Mutational series of a minibinder against a Pseudonocardiaceae helix-turn-helix protein

The target is a helix-turn-helix protein from Pseudonocardiaceae.

Target sequence: MGTERGKVHHTFAEKLDLLFGSVRREDGERHTVREVAKGCGMSKTHLYNLLSGDREPSHATVKALAEFFDVPLDYFADNERGRELTSQYALLAKFGEGKLRALARGAEQLSVESMNNVLAFIEFEASRQKKTADDHSPE

Starting binder sequence: SIREFFEGDPTLYAIGESFRRAVARLLRQVAAGEITPGQFDQKVFKLFVKYMQLFRAYDPEVPVELVFEYLVLILPDLPEGVNRGVKNQ

Computed backbone of the complex, before any changes:
Amino acid sequence: MGTERGKVHHTFAEKLDLLFGSVRREDGERHTVREVAKGCGMSKTHLYNLLSGDREPSHATVKALAEFFDVPLDYFADNERGRELTSQYALLAKFGEGKLRALARGAEQLSVESMNNVLAFIEFEASRQKKTADDHSPE
Amino acid sequence: SIREFFEGDPTLYAIGESFRRAVARLLRQVAAGEITPGQFDQKVFKLFVKYMQLFRAYDPEVPVELVFEYLVLILPDLPEGVNRGVKNQ
Repeated sequence: MGTERGKVHHTFAEKLDLLFGSVRREDGERHTVREVAKGCGMSKTHLYNLLSGDREPSHATVKALAEFFDVPLDYFADNERGRELTSQYALLAKFGEGKLRALARGAEQLSVESMNNVLAFIEFEASRQKKTADDHSPE
Repeated sequence: SIREFFEGDPTLYAIGESFRRAVARLLRQVAAGEITPGQFDQKVFKLFVKYMQLFRAYDPEVPVELVFEYLVLILPDLPEGVNRGVKNQ
């Protein structure tokens, strides 16, 4: 019974799938297989084979995918750094909820002056809660 | 509680405040029209990755899941208003 307990090891296909689940387009929508394949200069069939685990990627393919998703090459590495990054992206894929989007869309509706006032108020309230038992929360 | 754990340690608290300020800067950029909501999502995603690593570098015994929960907890809450949520004014 040697080292039976390792960190969770993700295959390349699983790491790639996590990027589809966590990294979003600039318009906030998920990337499609078609978009990624086109952006990386490969066929949709090739990308599907990578996602299914039926094919091992070339170094050029790994580099193109890392560049497309804007992640470090180490993300795909089978080492401690890669496992750490993969774990973090897995948490973010589960998170992919509407909170960040709602926050961004709320900010888009505010003027810079209003945003500055809101942020200053939030910081003031957070400081009050930490330092003393807050008996009230003025709005 | 999670808040007591992270905010009771001066270094953990400072790391969390750095995250909050970084998110605040991005929110101001969205309000100014300097970045889109989608760009905001992408940038905050990277902040989560960076700060989970920073917390773990300081205290490797803190589970990354707990760090993640704390980072979600300290995200700024903008006023919702009964007539707000999306662009419809």

All structures and changes in binding are computed from modelled interfaces rather than measured.

1. The predicted effect of the binder mutations Arg21Met, Leu27Phe and Gln53Gly on affinity is strongly detrimental relative to the starting design, which remains the template (the best design so far). Before mutation, Leu27 in helix 2 rests against target Leu103 and Met115, while Arg21 and Gln53 make little or no contact. The variant cannot be placed reliably on the target. Crowding by the larger phenylalanine is a possible cause, but its effect is not isolated.

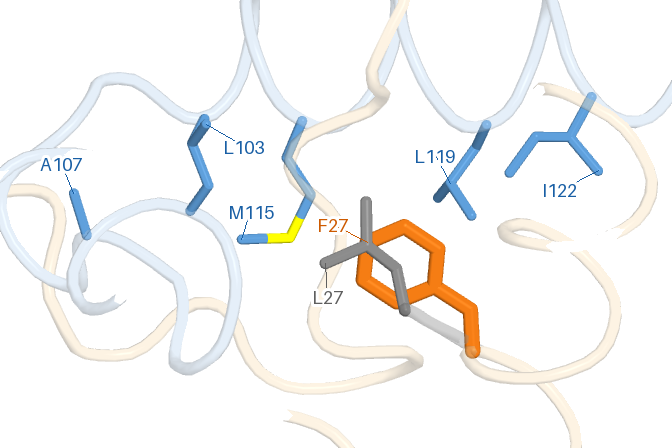
Binder Leu27Phe, with the old side chain in gray, the new one in orange, and target residues including Leu103, Met115 and Leu119 in blue. Throughout, dashed lines are the polar contacts of just the one model drawn; the text follows the consensus of the predictions, so the two can differ.

2. Glu7Asp, Lys46Met and Phe48Leu together count as a predicted loss for target binding. In the template's helix 3, Lys46 forms a salt bridge with target Asp70, and Phe48 lies against target Leu92, Phe95 and Leu100. Glu7 has no stable contact. The variant has no dependable binding mode, perhaps because it gives up both a charge pair and hydrophobic bulk.

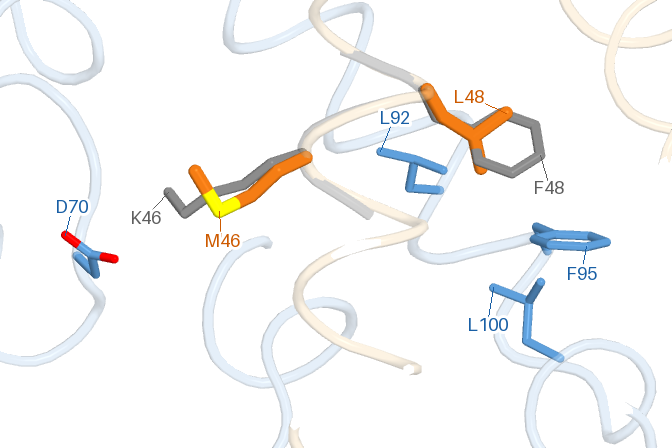
Phe48Leu and Lys46Met, overlaid on the template pose, with target Asp70, Leu92, Phe95 and Leu100.

3. Modelled binding after Glu7Pro, Met52Tyr and Lys87Thr is far worse than that of the template. Of the original residues, only Met52 in helix 3 makes substantial contact, with target Gln88 and Leu92. The variant's placement is uncertain. Tyrosine may fit poorly where flexible methionine sits, or proline may disturb helix 1.

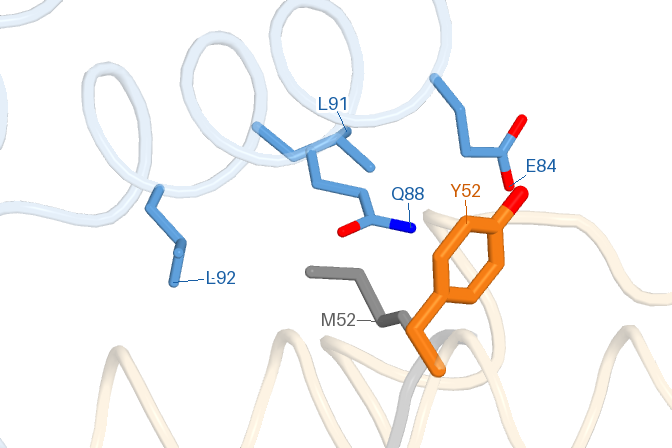
Met52Tyr, overlaid on the template pose, with target Glu84, Gln88, Leu91 and Leu92.

4. No effect on affinity is expected from Asp77Ala, and it is not retained. Either side chain at this helix 4 position only grazes target Ile122, suggesting that the carboxylate contributes little.

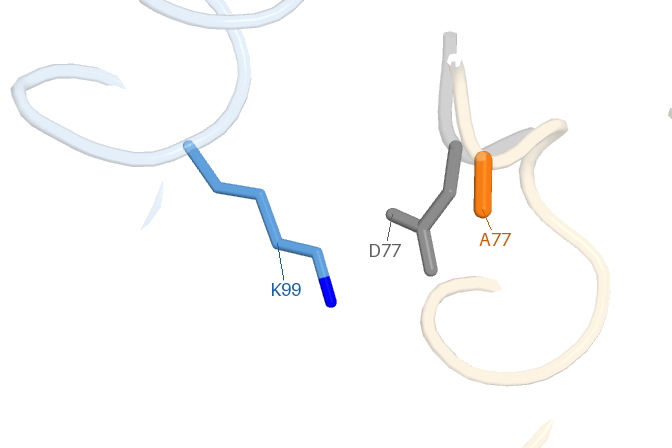
Asp77Ala with target Lys99.

5. Phe45Arg rates as a large predicted gain for target binding and enters the template. Phe45 in helix 3 lies against target Ser22, Val23, Tyr89 and Leu92, whereas arginine hydrogen-bonds to the backbone of target Ser22, Leu92 and Gly96. Binder Phe40 and Asp41 also gain contact with target Leu100. The site appears to suit a long hydrogen-bond donor that can reach backbone carbonyls, despite the like charge of nearby target Arg24.

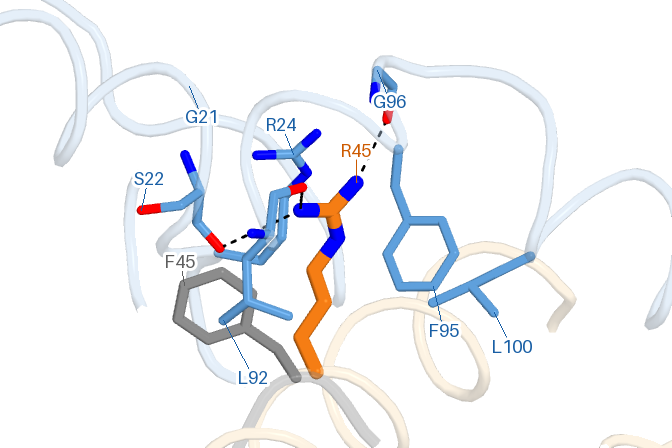
Phe45Arg with target Ser22, Arg24, Leu92 and Gly96.

6. Computed binding after Leu27Val is worse than that of the template. Valine loses leucine's contacts with target Leu103 and Met115, and the binder shifts, separating its Tyr13, Ala24 and Val30 from target Lys130, Leu119 and Ala104, respectively. Leucine's longer reach probably helps seat helix 2.

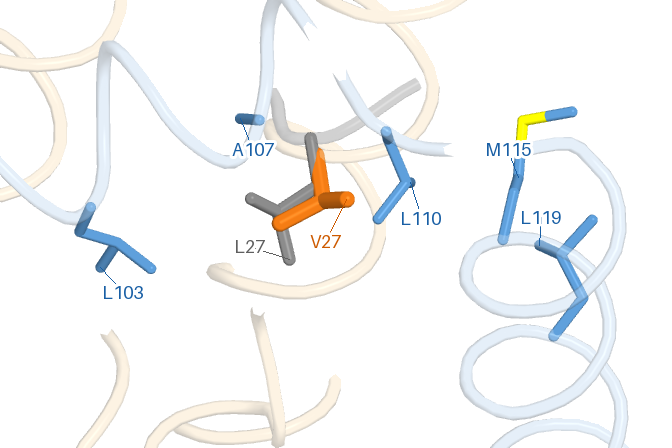
Leu27Val with target Leu103, Met115 and Leu119.

7. The expected effect of Arg21His with Pro79Ala on affinity is beneficial, and both are carried forward. Arg21 in helix 2 has no lasting partner, but histidine hydrogen-bonds to target Glu123. That glutamate also gains a salt bridge with binder Arg20, although binder Glu17 now lies close to it. Ala79 in helix 4 merely brushes target Leu103, where proline has no stable contact. The new polar contacts may explain the gain, but the mutations are not tested separately.

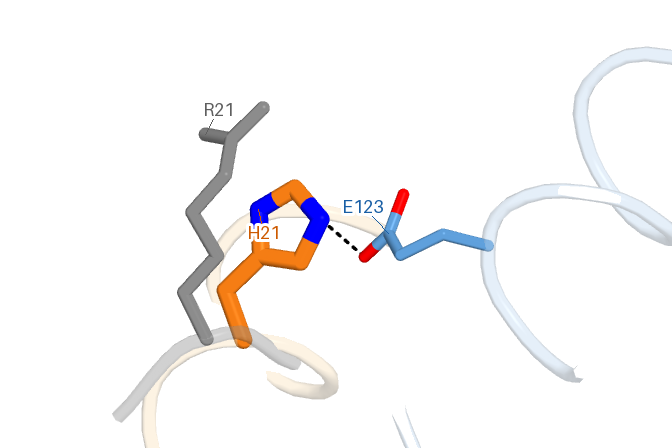
Arg21His with target Glu123.

8. Gln42Arg with Val49Leu is predicted to be neutral for target binding, so the template stands. In helix 3, Arg42 keeps glutamine's hydrogen bond to the backbone of target Arg24 and adds a salt bridge with target Glu26. Leu49 extends valine's contact with target Tyr89 to Gln88 and Leu92. These additions may be offset as binder Gln39 parts from target Glu26 and binder Arg45 loses its bond to target Ser22.

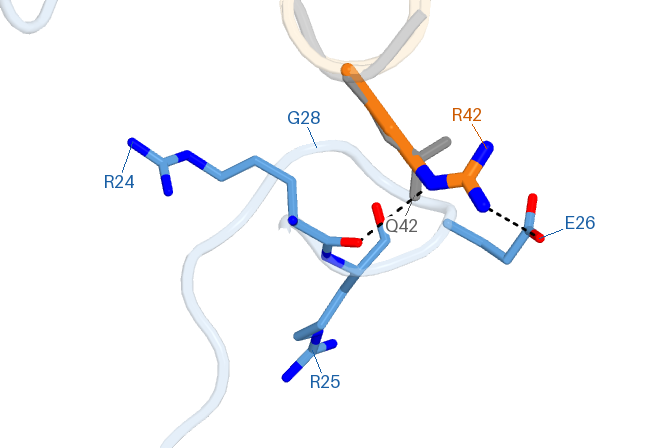
Gln42Arg with target Arg24, Arg25 and Glu26.

9. Predicted binding after Gly38Gln, Gln42Glu and Val49Met is weaker than that of the template. Gly38 in helix 3 skims the target loop from Arg25 to Gly28, whereas glutamine rests on target Gly28 and Arg101. Glu42 loses the hydrogen bond to target Arg24 and brings a negative charge beside target Glu26. Met49 reaches the same partners as Leu49, so the changes facing the loop are the likelier cause.

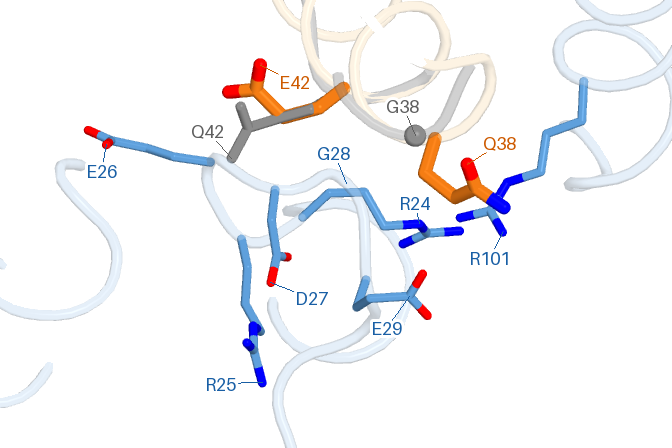
Gln42Glu and Gly38Gln with target Arg24 through Glu29 and Arg101.

10. No net effect on affinity is expected from Glu17Lys, Gln42Ala and Glu65Asp, and none is kept. Lys17 turns a like-charge approach to target Glu123 into a salt bridge, while Ala42 gives up target Arg24 and Arg25 but still touches Glu26. Position 65 contacts target Leu91 with either side chain. The gain and loss may cancel.

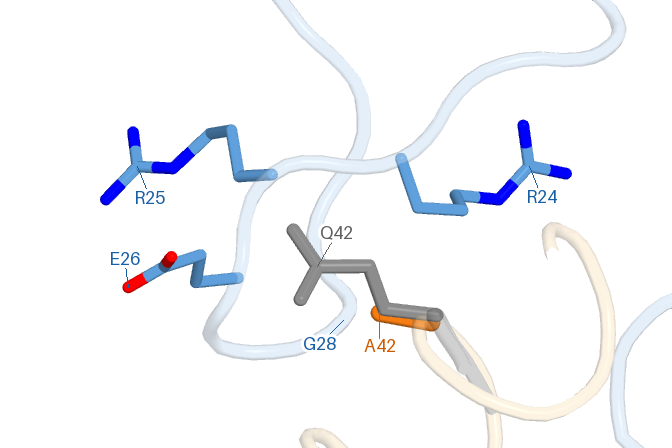
Gln42Ala with target Arg24, Arg25 and Glu26.

11. Phe68Val counts as a large predicted loss for target binding. Phe68 in helix 4 spans target Leu91, Leu92 and Phe95, but valine reaches only Leu91. The salt bridge from binder Arg20 to target Glu123 also disappears. This hydrophobic patch appears to need a large side chain to cover it.

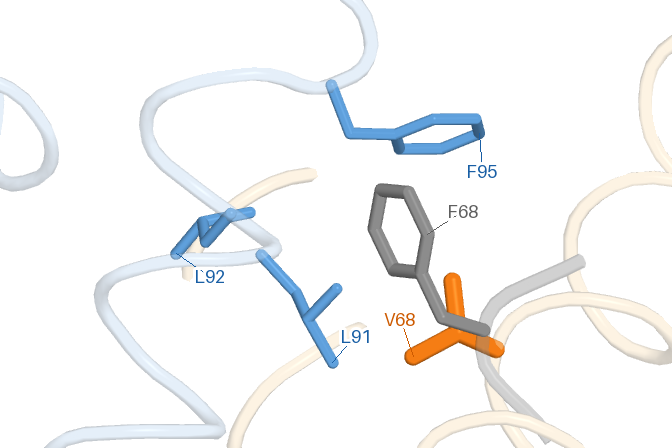
Phe68Val with target Leu91, Leu92 and Phe95.

12. Modelled binding after Gly38Ala and Lys46Gln falls below that of the template. The added methyl group meets target Gly28, and Gln46 loses lysine's salt bridge with target Asp70. The backbone hydrogen bond between binder Gln39 and target Glu26 is also lost. Either crowding of the loop or the missing charge could be responsible.

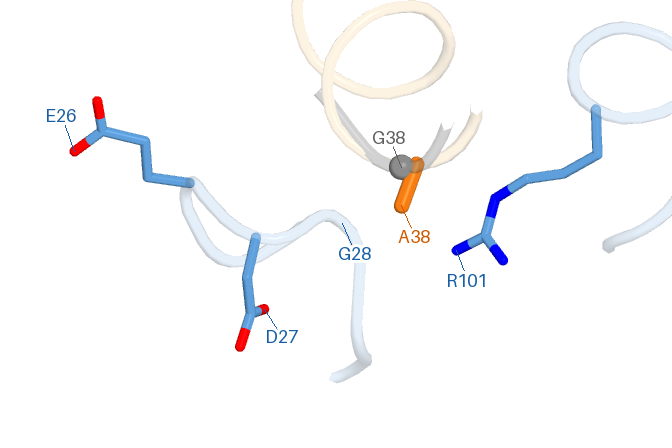
Gly38Ala with target Glu26, Asp27, Gly28 and Arg101.

13. The computed effect of Pro37Tyr with Gln89Ser on affinity is detrimental. Pro37 in helix 3 nestles among target Arg101, Ala104, Arg105 and Glu108, of which tyrosine retains only Arg101. At the binder's C terminus, serine loses glutamine's hydrogen bond to the backbone of target Gln109 and most of its contact with Leu110. Both changes plausibly loosen the fit.

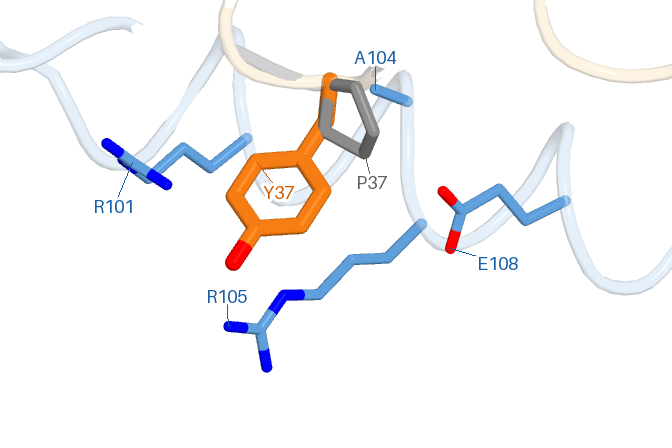
Pro37Tyr with target Arg101, Ala104, Arg105 and Glu108.

14. Phe40Tyr, Gln53Ile and Arg56Leu amount to a major predicted setback for target binding. In the template's helix 3, Phe40 sits against target Leu100, Leu103 and Ala104, Gln53 hydrogen-bonds to target Gln88, and Arg56 pairs with target Glu84. No reliable complex emerges for the variant. A hydroxyl in a nonpolar site and the removal of polar partners could each contribute.

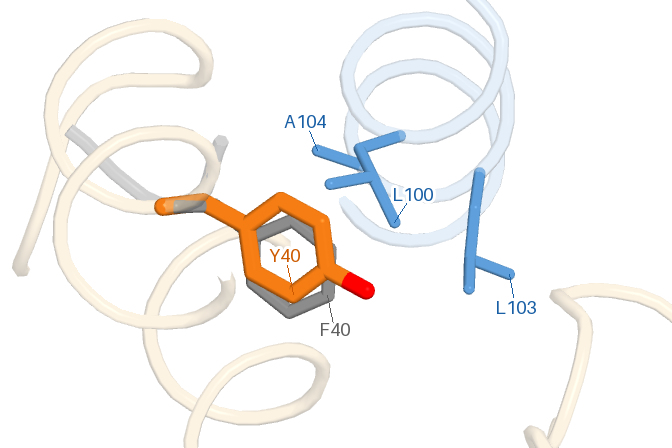
Phe40Tyr, overlaid on the template pose, with target Leu100, Leu103 and Ala104.

15. Expected binding after Gly38Val and Gly81Tyr is far weaker than that of the template. Both glycines touch the target only lightly, whereas Val38 meets target Asp27 and Gly28, and Tyr81 in helix 4 meets target Phe121 and Ile122. Binder Arg20, Pro37 and Gln39 lose interactions with target Glu123, Arg101 and Glu26, respectively, suggesting that the added bulk disturbs the surrounding fit.

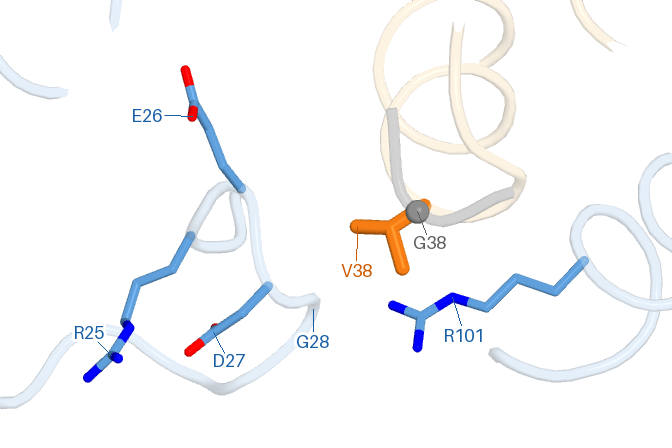
Gly38Val with target Arg25 through Gly28 and Arg101.

16. The predicted effect of Arg28Tyr, Gly38His and Phe68Ser on affinity is strongly detrimental. Tyr28 in helix 2 trades a hydrogen bond to target Asn116 and contact with Leu119 for packing against target Val112 and Asn116. His38 bonds to the backbone of target Glu26, while binder Gln39 and Gln42 lose their hydrogen bonds to that loop. Ser68, like valine in round 11, retains only target Leu91, which may account for much of the decline.

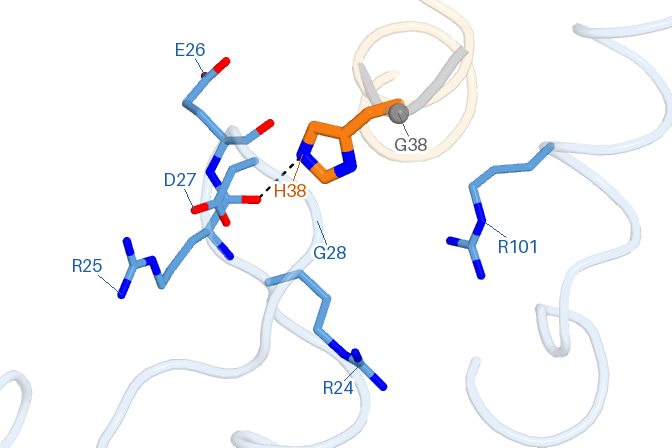
Gly38His with target Arg24 through Gly28 and Arg101.

17. Tyr13Arg, Val49Ile and Pro76Asp together rate as a predicted gain for target binding and join the template. Asp76 in helix 4 forms a salt bridge with target Lys99, where proline has no stable partner. Ile49 adds target Gln88 and Leu92 to valine's contact with Tyr89, and Arg13 keeps tyrosine's contact with target Lys130 despite their like charges. The salt bridge is a plausible contributor, since Leu49 and Met49 make the same contacts as Ile49 in variants that do not improve, but no mutation is isolated.

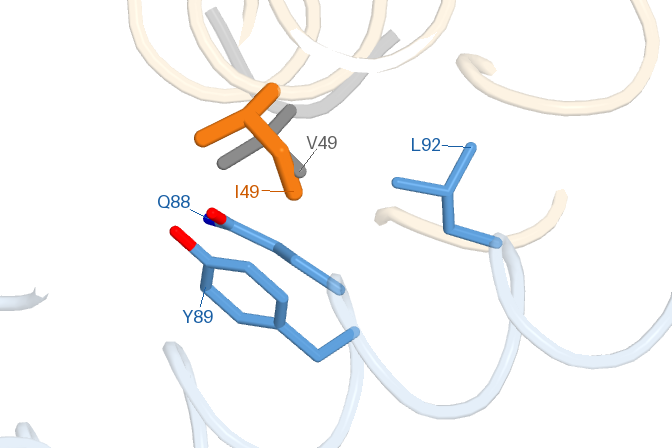
Val49Ile with target Gln88, Tyr89 and Leu92.

18. Modelled binding after Asp76Glu is on par with that of the template, which keeps aspartate. Both residues pair with target Lys99, so the site seems to tolerate either length of acidic side chain.

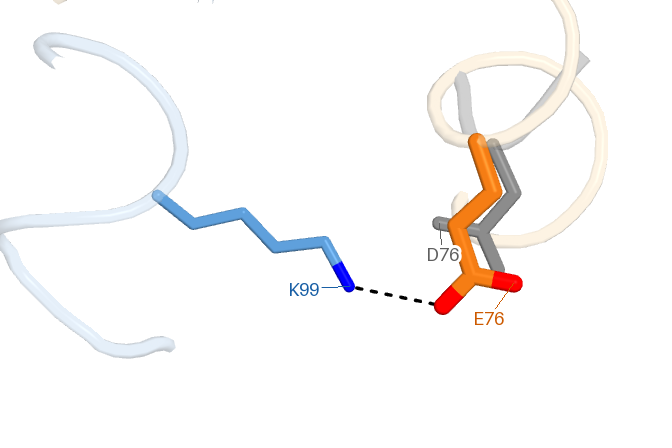
Asp76Glu with target Lys99.

19. The expected effect of Val44Ala with Val82Arg on affinity is detrimental. Position 44 in helix 3 still touches target Leu100. In helix 4, Val82 lies against target Leu103, Gly106 and Met115, whereas arginine only grazes target Leu110 and Val118. Binder Val86 and Gln89 also lose their hold on target Gln109. A long, charged residue probably suits this nonpolar patch poorly, although the smaller Ala44 may contribute.

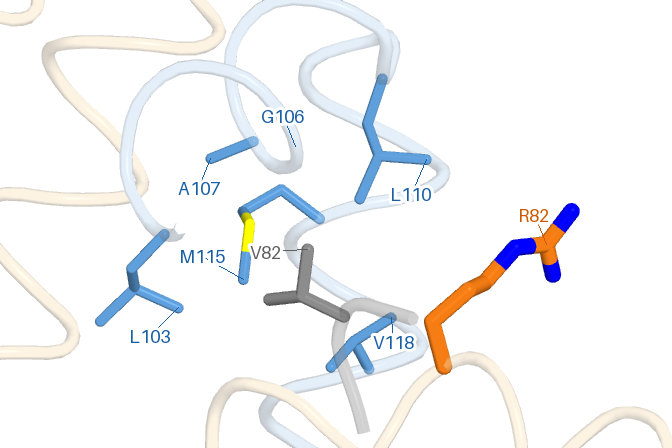
Val82Arg with target Leu103, Gly106, Leu110, Met115 and Val118.

The best design overall is the variant from round 17, which is predicted to bind far better than the starting design. It carries Tyr13Arg, Arg21His, Phe45Arg, Val49Ile, Pro76Asp and Pro79Ala.

Final binder sequence: SIREFFEGDPTLRAIGESFRHAVARLLRQVAAGEITPGQFDQKVRKLFIKYMQLFRAYDPEVPVELVFEYLVLILDDLAEGVNRGVKNQ

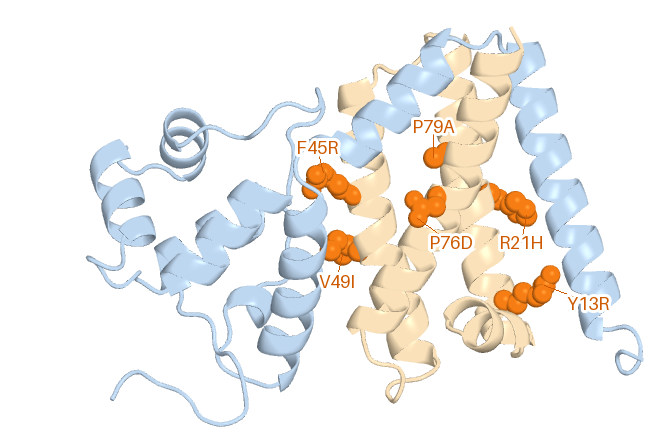
The final complex, with the target in pale blue, the binder in pale orange and side chains that differ from the start as orange spheres.

The predictions favor a binder that covers the target's hydrophobic helical surfaces with nonpolar side chains of sufficient reach. The clearest cases are binder Phe68, against target Leu91 and Phe95, and binder Leu27, against target Leu103 and Met115. Binder Pro37, Phe40, Phe48, Met52 and Val82 also appear worth keeping, although their evidence comes from combined mutations.

Among polar contacts, the strongest predicted preference is for arginine at binder position 45, donating hydrogen bonds to the target backbone. The favored design also places His21 and Arg20 by target Glu123, Arg56 by target Glu84, and an acidic residue at position 76 by target Lys99. Binder position 77 tolerates alanine, and position 42 accepts arginine or alanine in the combinations tried.

The predictions argue against shrinking binder positions 27 and 68 and, less directly, against polar or charged groups at positions 40 and 82. They also favor keeping binder Gly38 beside the target loop, since every variant that replaces it fares worse, though always alongside other mutations.